The starting design is a helical minibinder of 88 residues, and it has no reliably predicted position on its target, a STAS/SEC14 domain-containing protein from Archangiaceae.

Target sequence: MTQHREWKIGTHEARFESPNTLSVKIKGDIRVDEASQLIDICAELGAREPFYLIADMSEIGTIPSEARGVASKQIRPEWYRGVVYVGASFVAKAAVKSLSVVFYLAGKYTADVEFVSTPEEAPAALARQRAKHRIRVA

Starting binder sequence: MKKFDAEDFAKYFLKKFEDLLSKDPKKAVKEAADWVKKFAKDEEFAKLYAAAVMYIFKESGISKDLRLEFFRKIFDDDELAEKFKKLL

The two are predicted to dock like this:
């Protein structure tokens, strides 16, 4: 099954599952090189077709300013059909939303973003996004 | 010094306004607008900071009318206001 892939990047883990879902679990601090590797995975997958991201931040540590800068510069919103963040702090939620608004105002595509508190809530959030996108097409 | 990104701004804003948000939302709106204008060096940063504050206001139970009042204290642009309403 070429559609099921796993990566280990330092302490962090990524898993791609059919039909088009990437799950990332961040454990501890994120180094700049680790952020770049995770972005490269997203770029590879997004080049094929837009996908859904589940980003589990419940065990995240520090994200240095340089890593945040690389992410904001290199991430392309059109890679994602939707994003579910797990366990993001209130501050992180505000930052993510702020960037999404700025991208929209600049005329760039923005994915749907949802925040959930636990990993167990992520499948339901993803299902809601998938259902919403089918209705919009119709 | 590196740029004051949205996360840095959101963290500092919450620390500064946490008490006022619960006690006097109207005053919090006015002071937050003044603060965004003070810190934003240009309109692009004003949009970034305002979006972060509007999200925080929304999640803190601040009414849509007050959030729009906050926006209008910073921007004199009806088209931009309508775009923000769709997002927030």
């Amino acid at each position: 099954m070429t559609q099921h892939r796993e990566w280990k990047i330092g302490t962090h883990e990524a898993r791609f599952e059919s039909p088009n879902t990437l799950s990332v679990k961040i454990k501890g601090d994120i180094r700049v090189d680790e952020a770049s590797q995770l972005i490269d995975i997203c770029a590879e997958l997004g080049a094929r077709e837009p996908f859904y991201l589940i980003a589990d931040m419940s065990e995240i540590g520090t994200i240095p300013s340089e890593a945040r800068g690389v992410a904001s510069k290199q991430i392309r919103p059109e890679w994602y059909r939707g994003v579910v963040y797990v366990g993001a702090s209130f501050v992180a939620k505000a930052a993510v939303k702020s960037l999404s608004v700025v991208f929209y105002l600049a005329g760039k595509y923005t994915a749907d973003v949802e925040f959930v508190s636990t990993p167990e809530e992520a499948p339901a959030a993803l299902a809601r996004q998938r259902a919403k996108h089918r209705i919009r097409v119709a | 010094m590196k740029k004051f990104d949205a996360e840095d701004f959101a963290k500092y804003f919450l620390k500064k306004f946490e008490d006022l948000l619960s006690k006097d939302p109207k005053k919090a709106v006015k002071e937050a607008a003044d603060w965004v204008k003070k810190f934003a060096k240009d309109e692009e940063f004003a949009k970034l900071y305002a979006a972060a504050v509007m999200y925080i206001f929304k999640e803190s139970g601040i009414s849509k009318d007050l959030r729009l009042e906050f926006f209008r204290k910073i921007f004199d642009d009806d088209e931009l206001a309508e775009k923000f309403k769709k997002l927030l």

All structures and binding outcomes here are computed, and none comes from an experiment. Each variant makes one or more replacements in the reference, meaning the best binder so far, and is compared with it. At the outset, the reference is the starting design.

Could you tell me whether E7F+Y55R is likely to hurt the interaction with the target? Yes, it is predicted to hurt it. The binder's first helix trades an acidic glutamate for an oily phenylalanine, while its third helix trades an aromatic tyrosine for a positively charged arginine. Neither binder has a dependable placement on the target, so contacts cannot explain the loss.

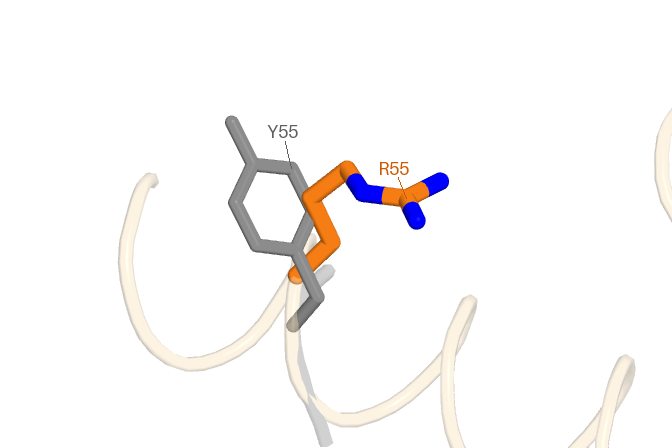
Close-up of Y55R with the old binder laid onto the new pose, the old side chain gray and the new one orange; target residues, blue in these close-ups, are too distant to be drawn here. Throughout, dashed lines are the polar contacts of just the one model drawn; only those that persist from model to model count as bonds in the text.

I wonder whether Y55E+L87Y makes this a weaker binder. Yes, a weaker one is predicted. The ring at binder position 55 gives way to a negative charge, and Leu87, in the binder's fifth helix, becomes a larger, more polar tyrosine. The binding arrangement remains uncertain, and the effects of the two replacements cannot be separated.

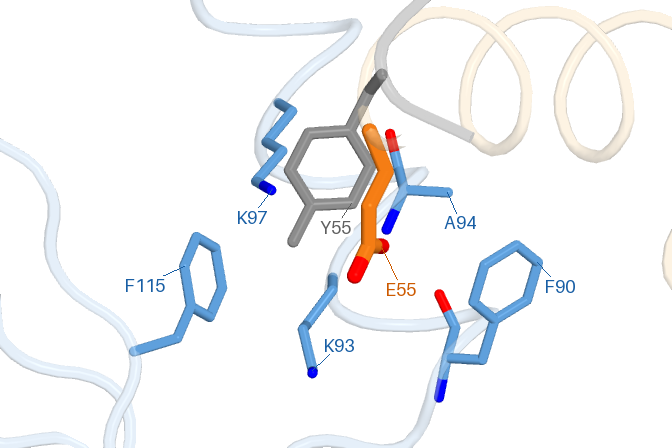
Close-up of Y55E with target residues Phe90, Lys93, Ala94, Lys97 and Phe115.

Does E7K+Y55V sacrifice predicted binding strength? Yes, some is sacrificed. Binder position 7 reverses its charge, and position 55 stays hydrophobic but shrinks to valine, with no trustworthy contacts to interpret. Positive, negative and small hydrophobic substitutes for the binder's Tyr55 have now all appeared in losing variants. That suggests the tyrosine is useful, although another replacement accompanies it every time.

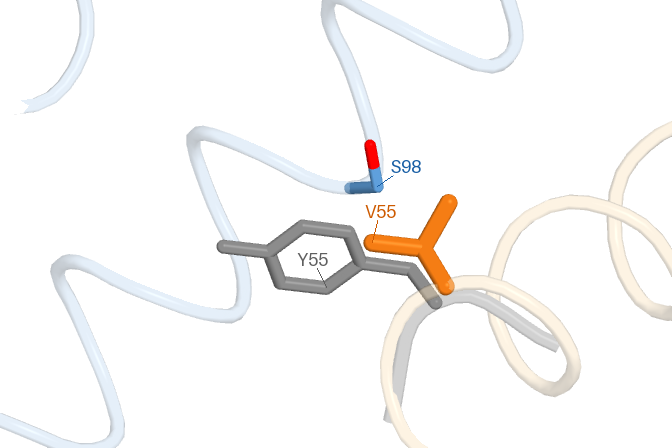
Close-up of Y55V with target residue Ser98, the old binder laid onto the new pose.

Should the D8E+K11F variant be considered a downgrade from the reference? Yes, a downgrade in predicted binding. Both replacements lie in the binder's first helix. One lengthens an acidic side chain by a carbon, and the other swaps a flexible, charged lysine for an aromatic ring. The second is the greater chemical change, but with the complex still unresolved, neither can be singled out.

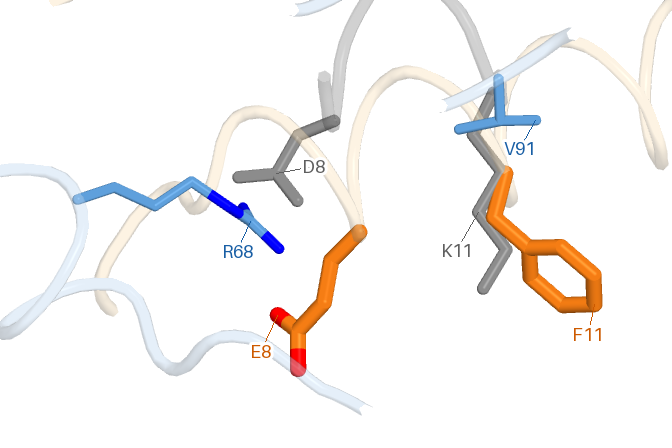
Close-up of D8E+K11F with target residues Arg68 and Val91.

A quick check on A51L+S60M: gain, loss or wash? A predicted loss. Two small residues in the binder's third helix become larger and more hydrophobic. Such bulk can help where it fills a gap and hurt where it crowds a neighbor, but the placement is too uncertain to show what happens here.

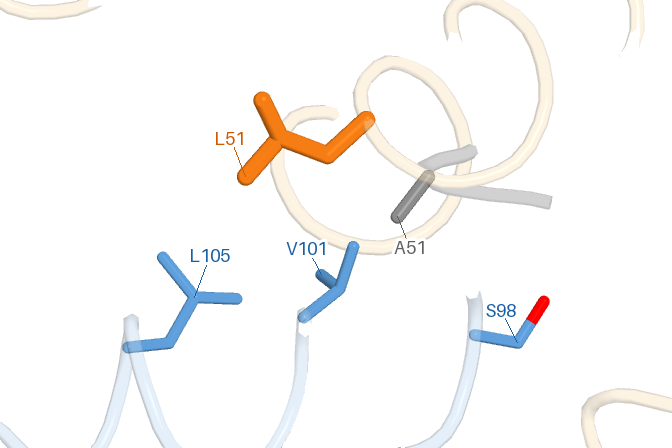
Close-up of A51L with target residues Ser98, Val101 and Leu105.

I need a binder at least as good as the reference, so does E7R clear that bar? No, it is predicted to fall short. Because this replacement comes alone, the loss belongs to the change from glutamate to arginine in the binder's first helix. No reliable contacts reveal the cause, though this result and the earlier lysine variant together suggest that a positive charge is unwelcome at position 7.

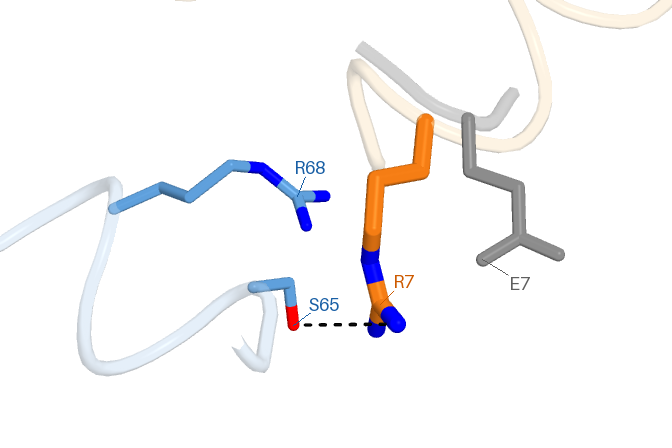
Close-up of E7R with target residues Ser65 and Arg68, the old binder laid onto the new pose.

Would you let me know whether E7N+D8F is likely to harm the interaction? Yes, the prediction is that it does. Two adjacent negative charges disappear from the binder's first helix, one replaced by a neutral amide and the other by a ring. Losing that acidity may matter, but this variant also fails to settle on the target, so the idea has no contacts to support it.

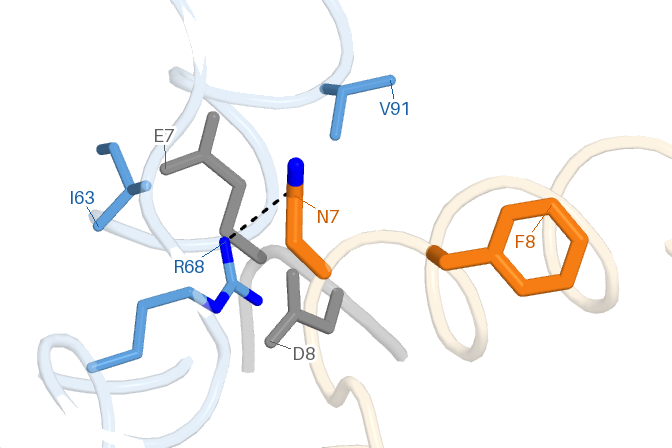
Close-up of E7N+D8F with target residues Ile63, Arg68 and Val91, the old binder laid onto the new pose.

Might L14V+A52Y leave us with a weaker binder? Yes, the modelled binding is weaker. The binder's Leu14, in the first helix, becomes shorter and branches nearer the backbone, which helices tend to dislike. Its Ala52, in the third helix, grows into a bulky tyrosine. Either could disturb the fold or an interface, and the uncertain structures do not say which. The starting design remains the reference.

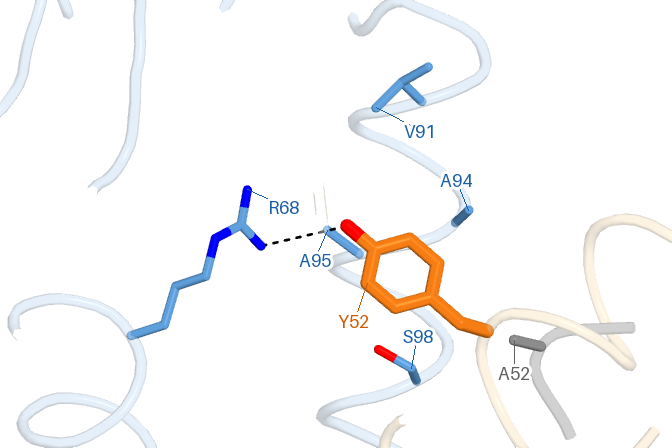
Close-up of A52Y with target residues Arg68, Val91, Ala94, Ala95 and Ser98.

Does K11R+K47I give up binding strength? No, predicted strength improves, and the binder now takes up a well-defined position on the target. Where the two lysines had no dependable contacts, Arg11 in the binder's first helix rests against the target's Val91, and Ile47 in its third helix meets the target's Leu105.

Isoleucine is a natural partner for leucine, since the two can shield each other's hydrocarbon surfaces from water. Arginine keeps the positive charge while offering a broad, flat end for packing. Either or both may account for the gain, and both are carried into the new reference.

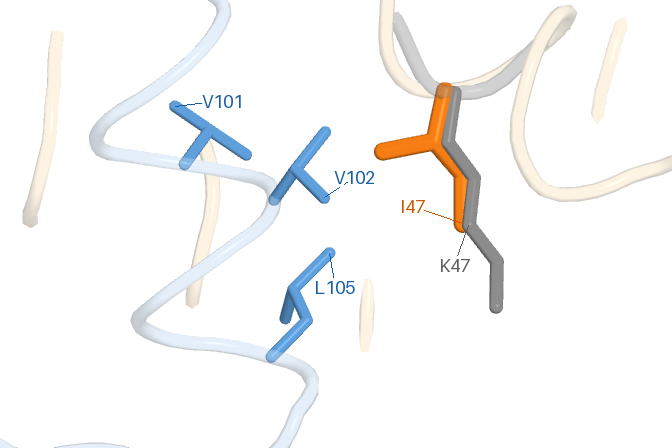
Close-up of K47I with target residues Val101, Val102 and Leu105.

We would like to know whether R11H+E44V counts as a downgrade. Yes, a large predicted downgrade. In the reference, the binder's Arg11 lies against the target's Val91, while Glu44, in the binder's third helix, only grazes the target's Val102. With histidine and valine in their places, the binder loses its defined position. Histidine may be too short to stand in for arginine, though valine could also unsettle the third helix.

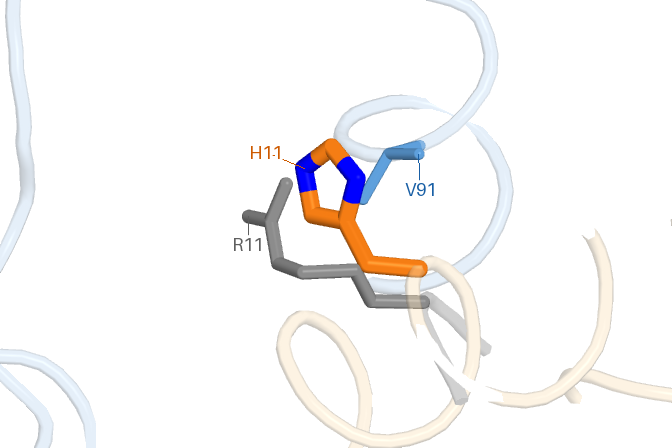
Close-up of R11H with target residue Val91.

Is L48W+I56A a gain, a loss or a wash? A large predicted loss. Both replacements fall on the binding face of the binder's third helix. Its Leu48 nestles against the target's Ser98, Leu99 and Val102 and makes a backbone hydrogen bond with that serine, while its Ile56 lies against the target's Phe90 and Ala94.

The variant no longer docks in any dependable way. Tryptophan may be too large for the space that leucine fills, and alanine may leave a gap where isoleucine sat. The pairing prevents blaming either alone.

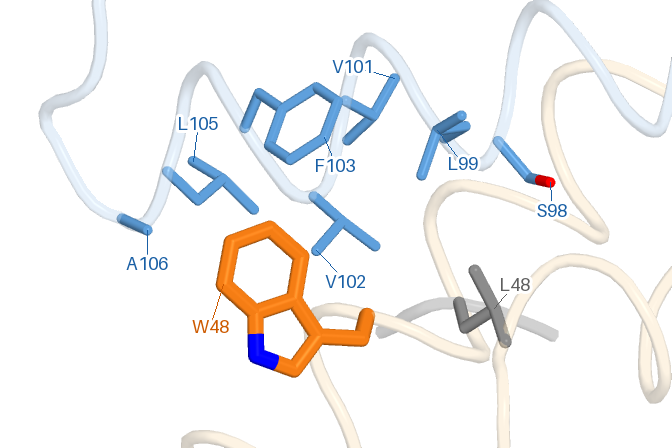
Close-up of L48W with target residues including Ser98, Leu99, Val102 and Leu105.

If I need to match the reference, does E7F meet that standard? Yes, and it is predicted to surpass it by a wide margin. The binder's Glu7 forms a salt bridge with the target's Arg68 and lies against that residue and the target's Val91. Phe7 gives up the salt bridge, keeps the packing and extends it to the target's Ala92 and Ala95.

This single replacement earns the credit. The likely reason is that the ring covers a shallow hydrophobic patch, which is worth more here than a charge pair. The nearby target arginine could also explain why positive residues fared poorly at binder position 7. E7F lost earlier, but that was alongside Y55R and without Arg11 and Ile47, a reminder that a losing pair can hide a useful replacement. Phe7 joins the reference.

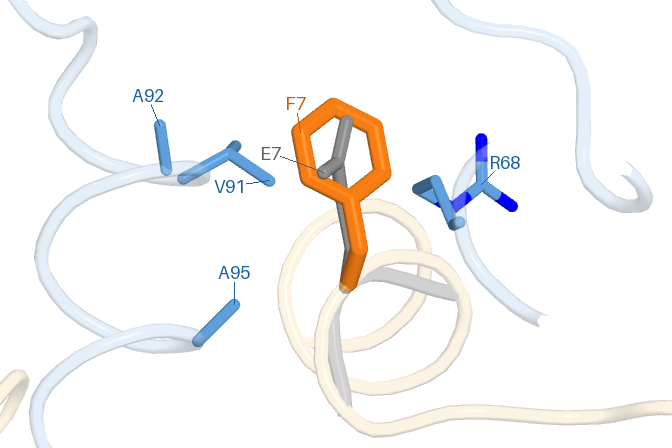
Close-up of E7F with target residues Arg68, Val91, Ala92 and Ala95.

Could you say whether F84I+L88V is likely to hurt the interaction? No, it is predicted to help. In the binder's fifth helix, Ile84 meets the same target residues that Phe84 did, Val101 and Leu105. At the binder's tail, Leu88 had no lasting contact, whereas Val88 just brushes the target's Lys97 and Val101. Smaller branched side chains may let this end sit more snugly, but the contacts change too little to explain the gain. Both replacements are carried forward.

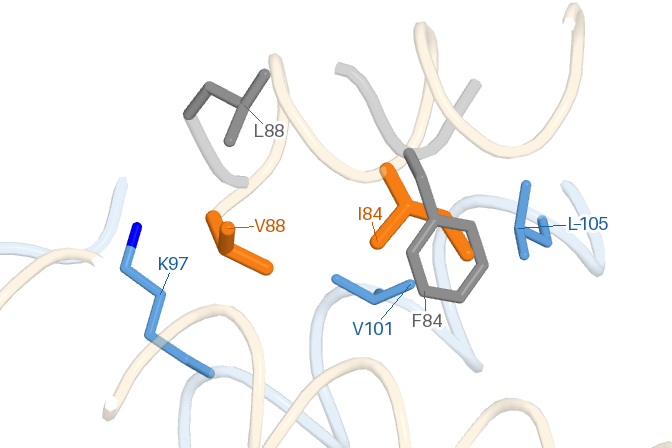
Close-up of F84I+L88V with target residues Lys97, Val101 and Leu105.

I wonder if E44Y+E59W makes the binder weaker. Not weaker, just about equivalent in the prediction. Both positions are in the binder's third helix. Tyr44 lies more fully against the target's Val102 than the glutamate did, and Trp59 meets the target's Phe90, as Glu59 already does. These sites may lie at the rim of the interface, where extra aromatic surface adds little, or the two effects may cancel. The reference keeps its glutamates.

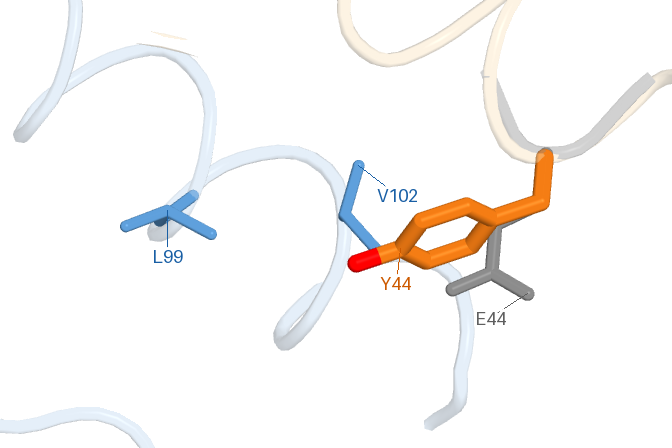
Close-up of E44Y with target residues Leu99 and Val102.

Is binding strength sacrificed by D8H+L14G? Yes, a great deal of predicted strength is lost. In the binder's first helix, Asp8 forms a salt bridge with the target's Arg68, and Leu14 leans on the target's Phe90. The variant has no settled position at all. Histidine cannot supply the negative charge, while glycine removes the hydrophobic side chain and tends to loosen a helix. Either could be responsible, and both readings fit the earlier losses involving D8F and L14V.

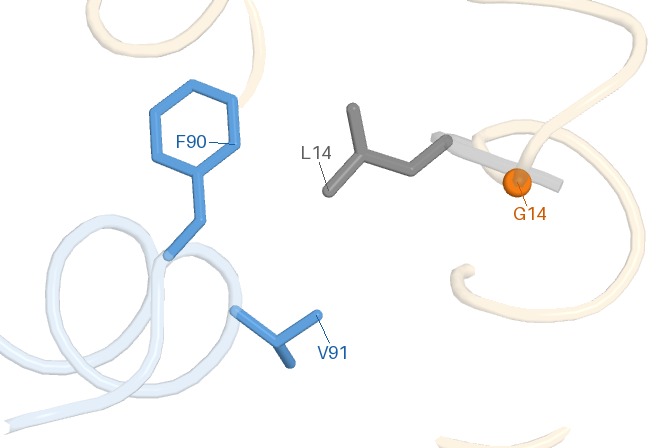
Close-up of L14G with target residues Phe90 and Val91, the variant laid onto the earlier design's pose.

Should we regard D8E+S60T as a step down from the reference? No, it is essentially a lateral move in predicted binding. The binder's Glu8 maintains the salt bridge that Asp8 makes with the target's Arg68. In the binder's third helix, threonine's extra methyl group turns the glancing contact between Ser60 and the target's Phe90 into a fuller one, without apparent benefit. Neither replacement is kept.

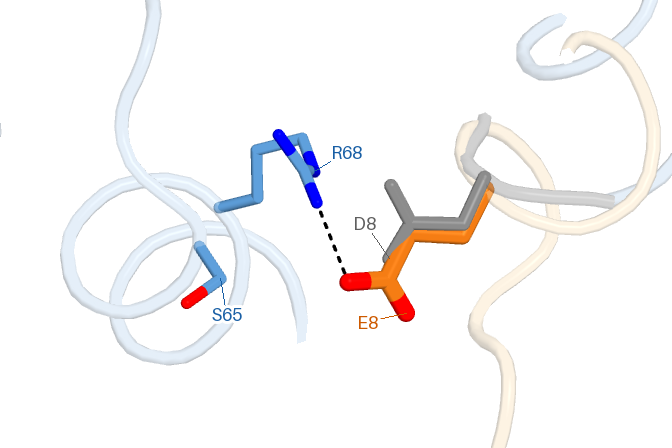
Close-up of D8E with target residues Ser65 and Arg68.

And D8E by itself: gain, loss or wash? A predicted wash. The salt bridge to the target's Arg68 again survives, suggesting that charge matters more than exact length at binder position 8. By comparison, S60T seems to have contributed little. The early loss with D8E+K11F may then owe more to K11F, although it arose in a different background. Asp8 stays.

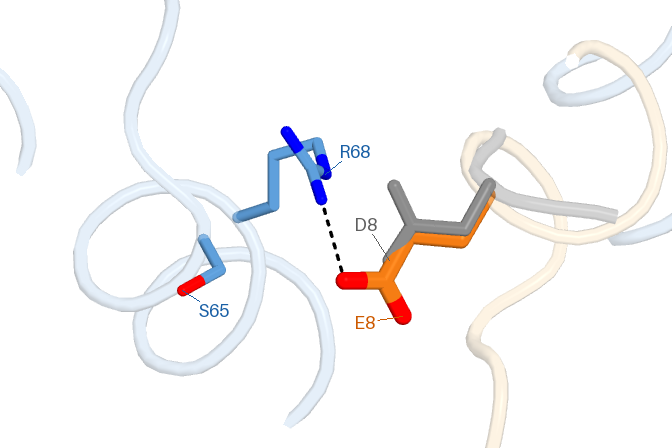
Close-up of the lone D8E replacement with target residues Ser65 and Arg68.

The best design overall carries E7F+K11R+K47I+F84I+L88V. It is predicted to bind far better than the starting design, with a confidently modelled interface.

Final binder sequence: MKKFDAFDFARYFLKKFEDLLSKDPKKAVKEAADWVKKFAKDEEFAILYAAAVMYIFKESGISKDLRLEFFRKIFDDDELAEKIKKLV

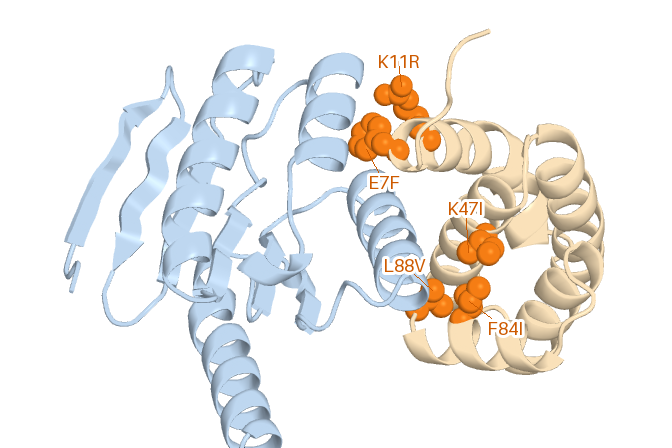
The whole final complex, with the target pale blue, the binder pale orange and the side chains that differ from the start shown as orange spheres.

The predictions favor a binder that covers the target's largely hydrophobic helical surface from Phe90 to Leu105 and places acidic residues beside the target's Arg68. On the binder's first helix, the clearest preference is for phenylalanine at position 7, against the target's Arg68, Val91, Ala92 and Ala95. The binder's Asp5 and Asp8 provide the salt bridges, with glutamate serving about equally at position 8. Its Ala6, Arg11 and Leu14 meet the target's Ala95, Val91 and Phe90, respectively, and Arg11 is tolerated despite lying near the like charge of the target's Arg68.

Along the binder's third helix, the favored arrangement has medium-sized hydrophobic residues at positions 47, 48 and 56, a small Ala51 against the target's Ser98 and Val101, and Tyr55 spanning the target's Phe90, Lys93, Ala94, Lys97 and Phe115. From the fifth helix, the binder's Leu80, Lys83, Ile84 and Leu87 together cover the target's Val101, Tyr104 and Leu105, mostly with aliphatic side chains.

The predictions discourage a positive charge at binder position 7. More tentatively, because these replacements come in pairs, they discourage removing the acid at 8, putting histidine or phenylalanine at 11, shrinking 14 or 56, enlarging 48, 51 or 52, and replacing Tyr55. Added bulk at 44, 59 and 60 brings no predicted gain in the variants tried, so hydrophobic surface appears to pay only where its size and position suit the target.